Client: The target is a YcfA family protein from Bryobacterales: MAIQIKVRDLVTFLTGHGWQLKNTEGGHHHYVHPAKPGKVTLVGERGDDIGGFLLNSILRQAGLTLKEFRAWLNR

The starting binder is a nanobody: QVQLQESGGGLVQPGGSLRLSCAASGSSVIIPIMGWYRQAPGKQREQVATITLFGVTFYADSVKGRFTISRDNAKNTVYLQMNSLKPEDTAVYYCNARWLNDDFPLDDSWGQGTQVTVSS

Predicted complex (target, then binder):
Amino acid sequence: MAIQIKVRDLVTFLTGHGWQLKNTEGGHHHYVHPAKPGKVTLVGERGDDIGGFLLNSILRQAGLTLKEFRAWLNR
Amino acid sequence: QVQLQESGGGLVQPGGSLRLSCAASGSSVIIPIMGWYRQAPGKQREQVATITLFGVTFYADSVKGRFTISRDNAKNTVYLQMNSLKPEDTAVYYCNARWLNDDFPLDDSWGQGTQVTVSS
């Protein structure tokens, strides 16, 4: 079942795991992690809803899983 | 708005220890990043240590091995255990919380500061 959540919750989860906003270009918010290579890019604003393949794709880019995220949301 | 209340500063001899505490109140928001900064007279404010919601820590090189940051998420409280204190650690120590709102990037909240003085 596809989950729909607020982008702000995803941002909180990413920053809680050490991802930091580096810059924003045209609505694209680029995050980096001091101990991990690469970047994670979010599109949209913190009040927006996100779900489906996009949510899963962002979590995978960060080395995180939907299972971990859902467990935190249900805390 | 997040309000921060610091405690634990004081006067201590070189080699001594202090434990700073900072409790966040006035908000029900989750605070993804909390930390400690310091400013000595005539110097710029510098990062000392930060800790994220899930325990990722960052330390300034000058304090690594001597200072330990921790947090209690149930109390929205961050702690700084300062061991092996040196005169160079003398500064006003400020608590910082970075938190999210719906319309803007991370907001900063700052405490009023607590004086740490290391001298004989």
């Amino acid at each position: 079942m596809a989950i729909q959540i607020k982008v702000r919750d995803l941002v909180t989860f990413l920053t809680g795991h050490g991802w930091q906003l580096k810059n924003t270009e045209g609505g694209h918010h680029h995050y980096v992690h001091p101990a991990k290579p690469g970047k994670v890019t979010l599109v949209g604003e913190r009040g927006d809803d996100i779900g489906g393949f996009l949510l899963n794709s962002i979590l995978r880019q960060a080395g995180l899983t939907l299972k971990e995220f859902r467990a935190w949301l249900n805390r | 708005q997040v309000q921060l209340q610091e405690s634990g500063g004081g006067l201590v001899q070189p080699g001594g220890s202090l434990r700073l505490s900072c409790a966040a109140s006035g908000s029900s928001v989750i605070i993804p990043i909390m930390g400690w900064y310091r400013q000595a007279p005539g110097k710029q404010r510098e990062q000392v240590a930060t800790i994220t919601l899930f325990g990722v820590t960052f330390y300034a090189d000058s304090v690594k091995g001597r200072f330990t940051i921790s947090r209690d998420n149930a109390k929205n409280t961050v702690y700084l255990q300062m061991n092996s204190l040196k005169p160079e650690d003398t500064a006003v120590y400020y608590c910082n919380a970075r938190w999210l709102n719906d319309d803007f990037p991370l907001d900063d909240s700052w405490g009023q500061g607590t004086q740490v003085t290391v001298s004989s």

Where do they meet?

Consultant: Numbering runs sequentially along each chain, without an antibody scheme. The binder's CDR1 and CDR2 loops cover a helical patch including target Thr12, Thr15, Gly16, His17 and Trp72, while CDR3 reaches Arg8, Val11 and the loop residue Arg46. The structures and every gain or loss in binding are computed, with no measurement to confirm them. Each trial is compared with the best design so far, the parent.

Client: The first trial is T52S/D102E/F104Q. Binder Thr52 hydrogen-bonds to the backbone of target Gly16, while Asp102 and Phe104 graze target Arg46. What happens?

Consultant: It gives a large predicted loss. No reliable pose emerges, so the three changes cannot be judged separately.

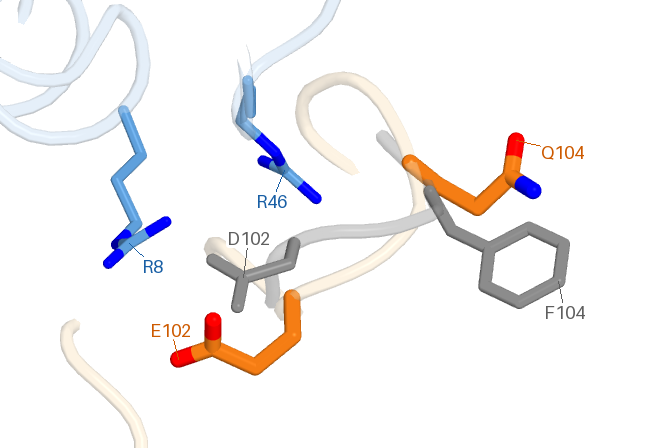
F104Q and D102E near target Arg8 and Arg46, with old side chains gray, new ones orange and target residues blue. Each close-up shows one of several predicted models, with close polar atoms joined by dashes; the description keeps to bonds found in a majority of the models.

Client: And V56I/L100Y? Binder Val56 rests on target His17 and Gly18; Leu100 meets target Val11 and Arg46, and its backbone bonds to Arg8.

Consultant: That ranks lower. Both side chains grow, but the placement is too uncertain to show whether either crowds the target.

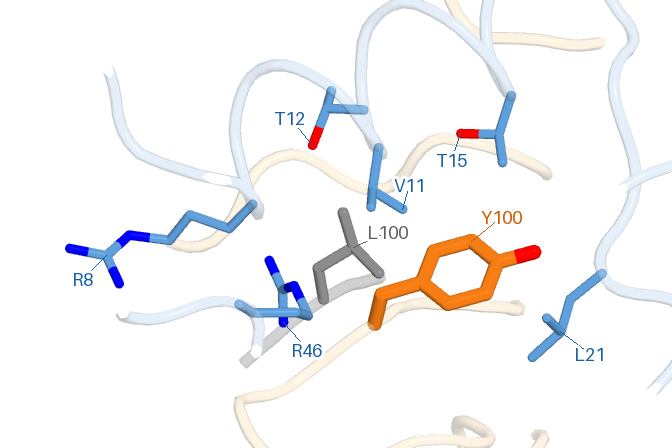
L100Y with target Arg8, Val11 and Arg46.

Client: What about P32N, where the binder's proline lies against target Thr15?

Consultant: This is a predicted gain, and it becomes the parent. Asn32 hydrogen-bonds to Thr15, which a proline side chain cannot do. That bond, with new packing between binder Pro105 and target Leu21, probably outweighs the loss of binder Phe54's backbone bond to Gly16 and Val56's contact with Gly18.

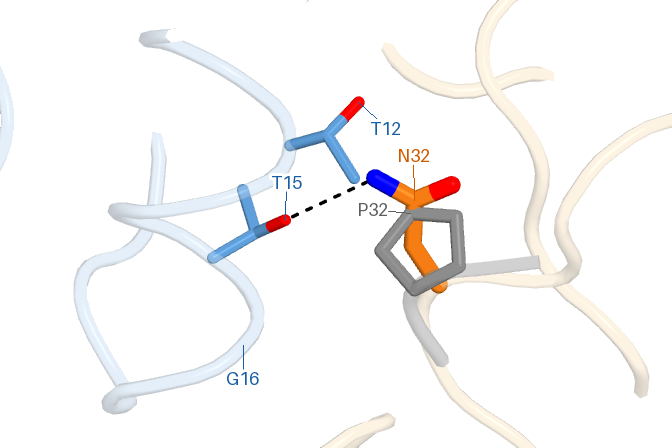
P32N beside target Thr12, Thr15 and Gly16.

Client: N32L/L100P/D103G replaces that asparagine, the leucine against target Arg8, Val11 and Arg46, and an aspartate brushing Arg46. How does it fare?

Consultant: It is a poorer predicted binder. Leu32 packs against target Thr12 and Thr15 without the hydrogen bond, Pro100 makes no lasting contact, and binder Asp102 loses its salt bridge to Arg46. Gly103's new backbone bond to Arg46 seems too little compensation.

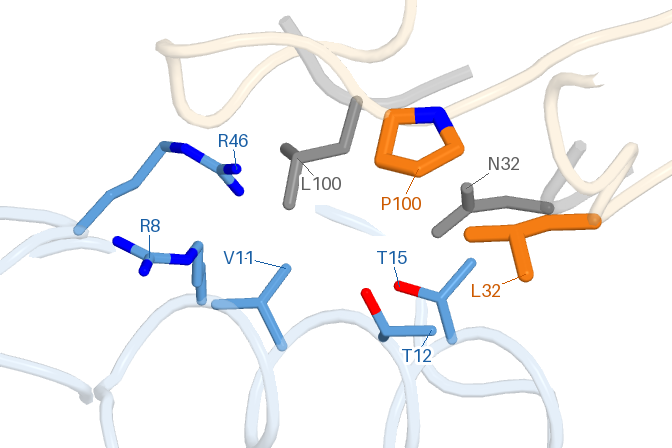
L100P and N32L with target Arg8, Val11, Thr15 and Arg46.

Client: In I33F/V56I/D102E, binder Ile33 has no stable contact, Val56 touches target His17, and Asp102 holds that salt bridge. What is the result?

Consultant: It ranks higher, and all three changes carry forward. Phe33 reaches target Thr15 and Gln20, Ile56 stays on His17, and binder Phe58 gains contact with Gly18. Glu102 only skims Arg46, so the added packing may matter more than the salt bridge.

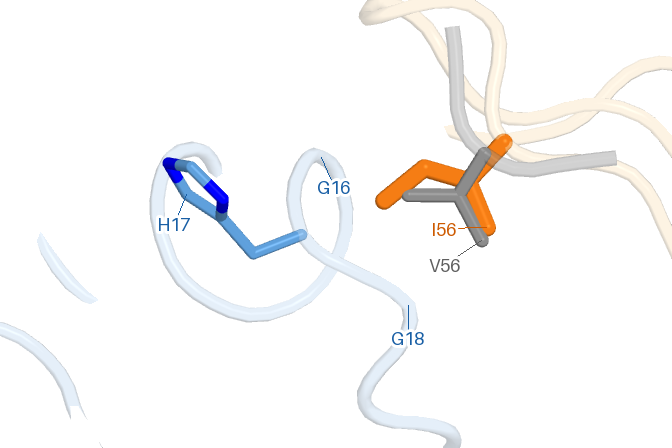
V56I beside target Gly16, His17 and Gly18.

Client: What does T52G do? The binder's threonine sits against target Thr15 and Gly16 and bonds to the Gly16 backbone.

Consultant: The predicted loss is large, and no dependable pose remains. Glycine removes both the hydroxyl and the packing, and may loosen CDR2. As the only change, it marks Thr52 as a likely anchor.

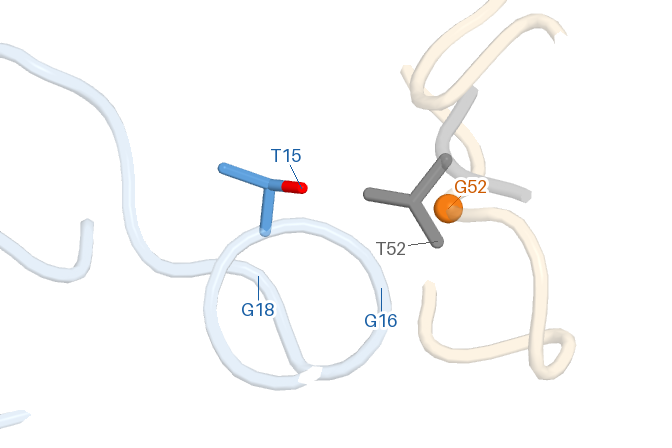
T52G with target Thr15, Gly16 and Gly18.

Client: How about N32T/L53I? Binder Asn32 bonds to target Thr15, and Leu53 lightly touches Thr12 and Gly16.

Consultant: The pair ranks lower. Ile53 keeps the same faint contacts, while Thr32 meets Thr15 without bonding to it. Threonine may be too short to reach, though this trial does not isolate it.

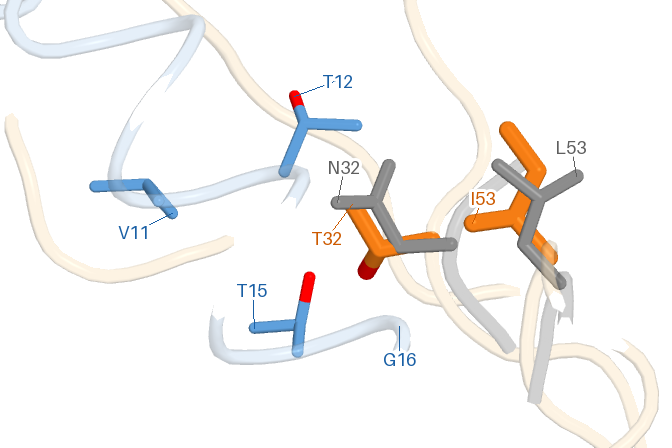
N32T and L53I near target Thr12, Thr15 and Gly16.

Client: Then comes L100Y/D103N/L106F. Binder Leu100 contacts target Arg8, Asp103 grazes Arg46, and Leu106 grazes Thr15.

Consultant: Predicted binding is about level, so the parent stays. Tyr100 adds contact with target Val11 and hydrogen bonds to Arg46, and Phe106 covers Thr15 and Leu21. Asn103 loses touch and binder Pro105 leaves Leu21, so gains and losses may cancel.

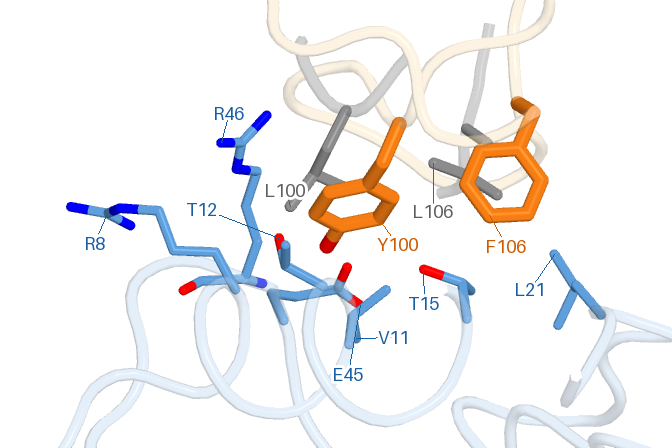
L100Y and L106F with target Arg8, Thr15, Leu21 and Arg46.

Client: And E102Q/F104N? Binder Glu102 skims target Arg46, while Phe104 lies against Val7, Val11, His29 and Arg46.

Consultant: The ranking is essentially unchanged. Gln102 still skims Arg46, but Asn104 holds no lasting contact. The contacts do not explain why losing the ring costs so little.

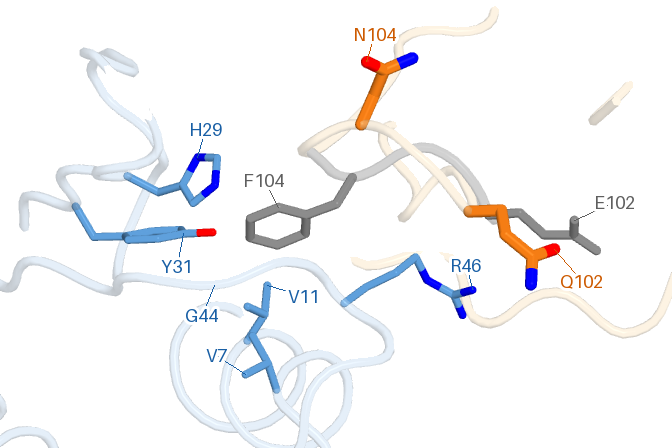
F104N and E102Q with target Val7, Val11, His29 and Arg46.

Client: What of N32D/D103Y, replacing the binder's hydrogen-bond partner for target Thr15 and its aspartate near Arg46?

Consultant: It is a far poorer predicted binder, without a trustworthy pose. Aspartate has asparagine's shape but is charged and lacks its side-chain donor, which could hurt beside Thr15. The bulky Tyr103 could equally be responsible.

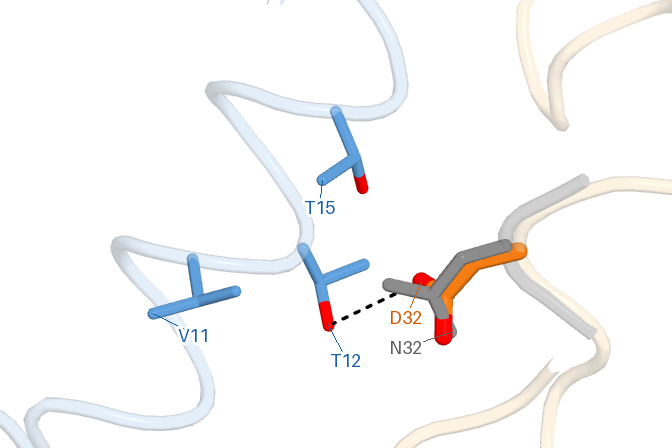
N32D beside target Val11, Thr12 and Thr15.

Client: L53S changes a binder leucine that only brushes target Thr12 and Gly16. What follows?

Consultant: A predicted loss follows. Ser53 brushes Gly16 alone, although binder Asn32 gains packing on Thr15. Leucine may shield the interface edge or shape the loop; such slight contacts leave the cause unclear.

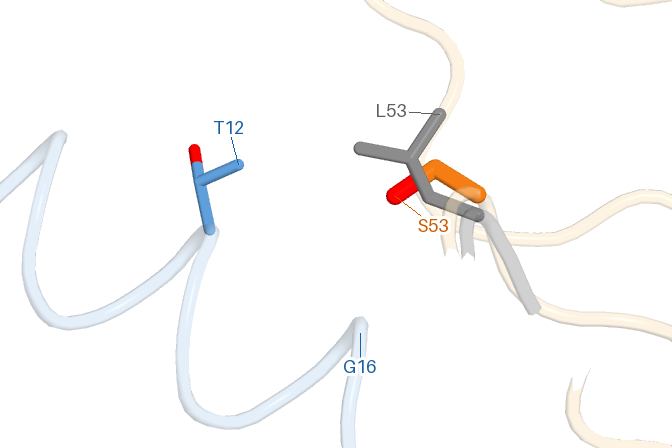
L53S near target Thr12 and Gly16.

Client: In F58H/E102D, binder Phe58 covers target Gly18 and Pro34, and Glu102 skims Arg46. How does that rank?

Consultant: Far lower. His58 keeps no stable contact, and Asp102 merely grazes target Glu45 and Arg46. A nonpolar ring suits a glycine and proline surface, so losing it is the likelier cause, though both changes may contribute.

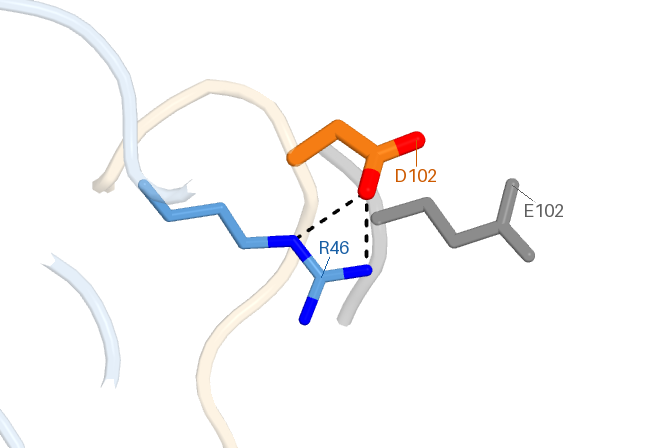
E102D beside target Arg46.

Client: What about F33Y/F54L? Binder Phe33 lies on target Thr15 and Gln20; Phe54 lies among Phe13, Gly16, His17 and Trp72.

Consultant: That brings a large predicted loss and no credible pose. Leucine may fill this aromatic patch poorly, or tyrosine's hydroxyl may not fit. The trial cannot distinguish them.

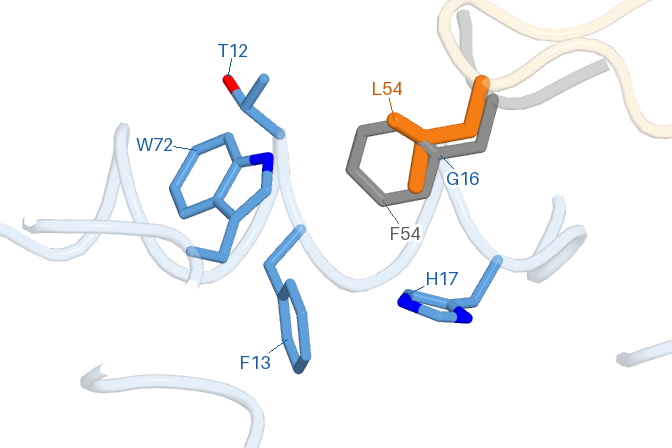
F54L with target Phe13, Gly16, His17 and Trp72.

Client: And T52S/I56S? Binder Thr52 touches target Thr15 and bonds to Gly16, and Ile56 rests on His17.

Consultant: It ranks far lower. Ser52 keeps the Gly16 bond but loses Thr15, and Ser56 trades packing for a bond to the His17 backbone. Binder Phe54 even regains its backbone bond to Gly16. Extra hydrogen bonds apparently cannot replace the close fit of the branched side chains.

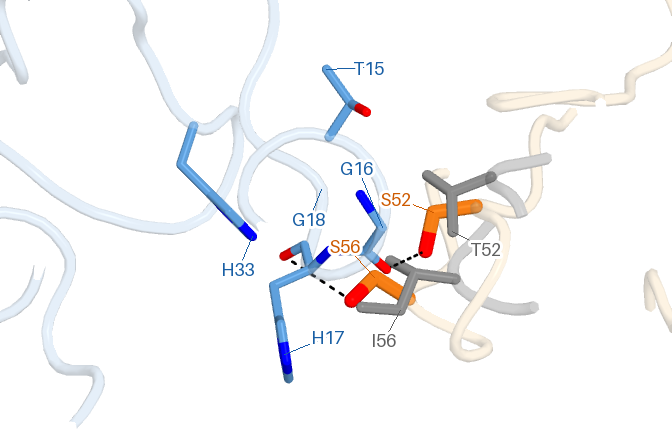
T52S and I56S along target Thr15, Gly16, His17 and Gly18.

Client: F33L replaces the binder's ring on target Thr15 and Gln20. What is the outcome?

Consultant: It is a poorer predicted binder. Leu33 makes no lasting contact, and binder Pro105 slips off target Leu21. The parent's earlier isoleucine also lacked contact, suggesting that this position needs phenylalanine's reach as well as its nonpolar character.

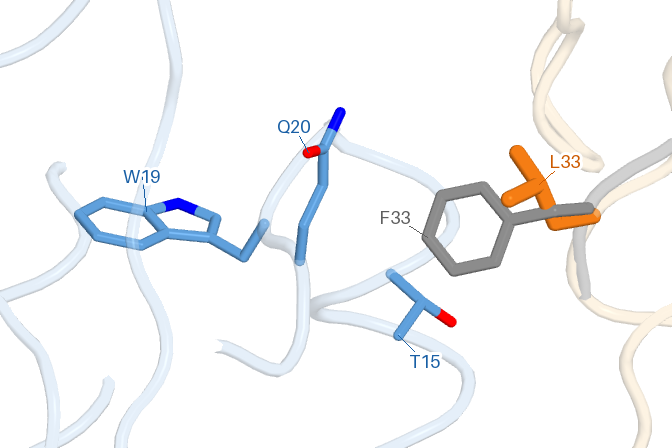
F33L near target Thr15, Trp19 and Gln20.

Client: How does F104M/L106F do? Binder Phe104 meets target Val7, Val11, His29 and Arg46, while Leu106 grazes Thr15.

Consultant: It is a predicted gain and the new parent. Met104 gives up Val11 but adds target Leu42, Gly44 and Glu45, and Phe106 settles on Leu21 and Tyr31 as binder Pro105 leaves Leu21. Binder Glu102 gains a backbone-to-backbone bond with Arg46, while Ile56 and Phe58 add contacts with Gly18 and Gln20, respectively. Flexible methionine may follow this surface better than a rigid ring.

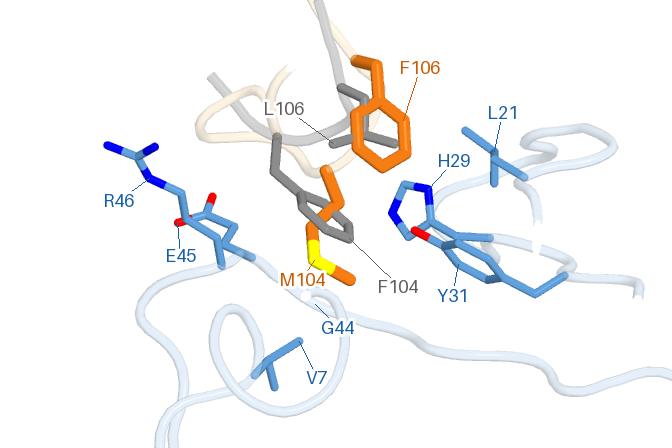
F104M and L106F with target Val7, Leu21, His29, Tyr31 and Arg46.

Client: What about S28G/M104F? Binder Ser28 has no stable contact, and Met104 spans target Val7, His29 and Leu42, plus Gly44 through Arg46.

Consultant: It ranks lower. Gly28 stays out of contact, and Phe104 regains Val11 but loses Val7, Leu42 and Gly44. Binder Leu100 and Glu102 lose their backbone bonds to Arg46, and Asp103 its bond to His29, though Asn101 gains one to Arg46. The ring probably shifts CDR3.

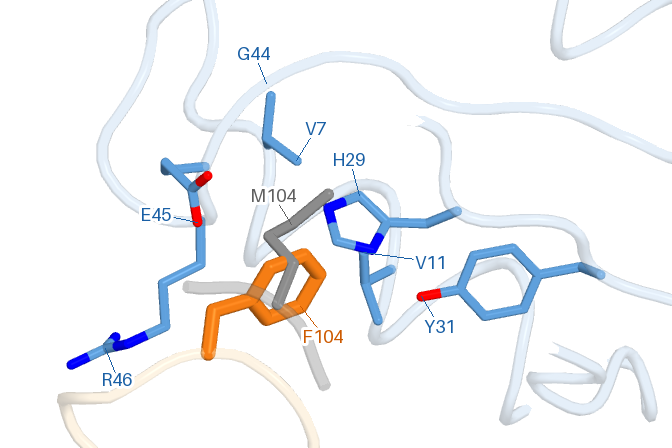
M104F with target Val7, Val11, His29 and Arg46.

Client: In N101E/E102W, binder Asn101 grazes target Arg46, and Glu102 bonds to it backbone to backbone. What happens?

Consultant: The predicted loss is large. Glu101 still only grazes Arg46 despite its opposite charge, and Trp102 packs against Glu45 and Arg46 without the backbone bond. Binder Leu100 loses packing on Arg8 and Arg46, and Asp103 its His29 bond, suggesting a displaced loop.

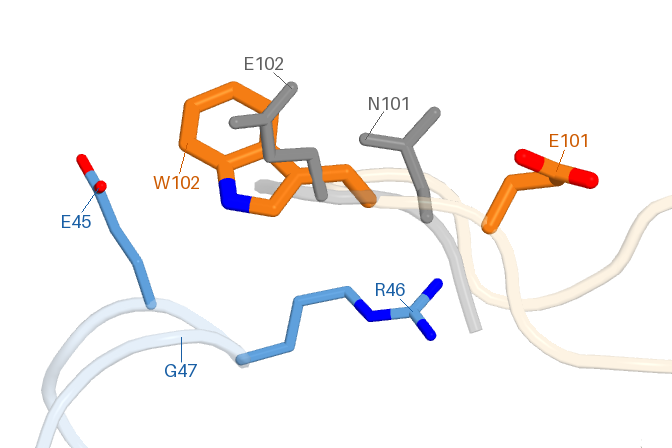
E102W and N101E beside target Glu45 and Arg46.

Client: And T57A/M104F? Binder Thr57 has no lasting contact, while Met104 makes the broad contacts just described.

Consultant: This is a poorer predicted binder. Ala57 remains uninvolved, and Phe104 keeps only target His29 and Arg46. Binder Leu100 loses its Arg46 bond, and Ile56 and Phe58 each lose a contact. Both returns to phenylalanine rank lower, which points to methionine's value, although each includes another change.

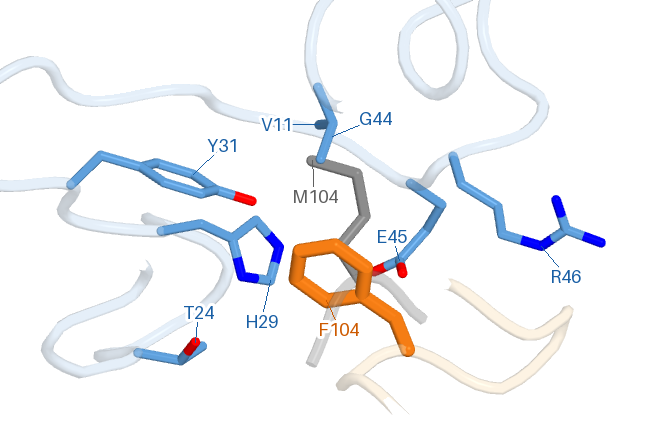
M104F with target Val11, His29, Gly44 and Arg46.

Client: Which design is best overall?

Consultant: The one carrying P32N/I33F/V56I/D102E/F104M/L106F. It is a far better predicted binder than the start, with a confidently modelled interface.

Its sequence is: QVQLQESGGGLVQPGGSLRLSCAASGSSVIINFMGWYRQAPGKQREQVATITLFGITFYADSVKGRFTISRDNAKNTVYLQMNSLKPEDTAVYYCNARWLNEDMPFDDSWGQGTQVTVSS

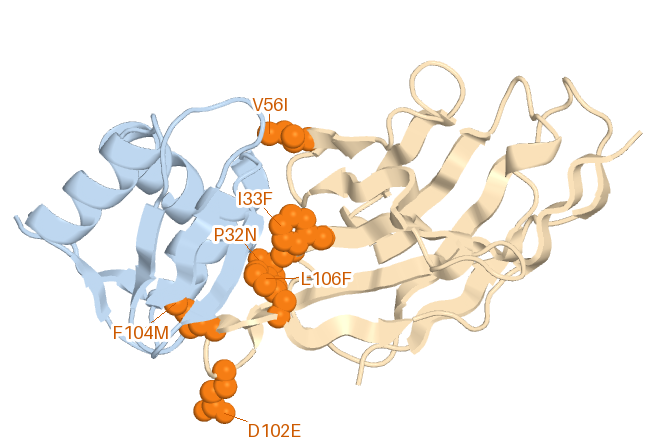
The final complex, with the target pale blue, the binder pale orange and side chains that differ from the start as orange spheres.

Client: So what does this target want from a binder?

Consultant: The predictions favor close packing around target Thr15 through Gly18, with a few well-placed hydrogen bonds. On the binder, that means Asn32's neutral amide for Thr15, Phe33's ring reaching Gln20, and Thr52 to pack and bond at Gly16. Phe54 meets the aromatic patch at Trp72, branched Ile56 covers His17, and Phe58 covers Gly18 and Pro34.

In CDR3, they favor flexible Met104 between target Val7, His29 and the Gly44 loop, together with Phe106 on Leu21 and Tyr31. The backbones of binder Leu100, Glu102 and Asp103 bond to target Arg46 or His29, and a salt bridge to Arg46 appears dispensable.

They argue against glycine at binder position 52, serine at 53 and leucine at 33. Less certainly, because these changes come in combinations, they disfavor replacing Asn32 or Phe54, polar residues at 56 or 58, proline at 100 and a bulky side chain at 102.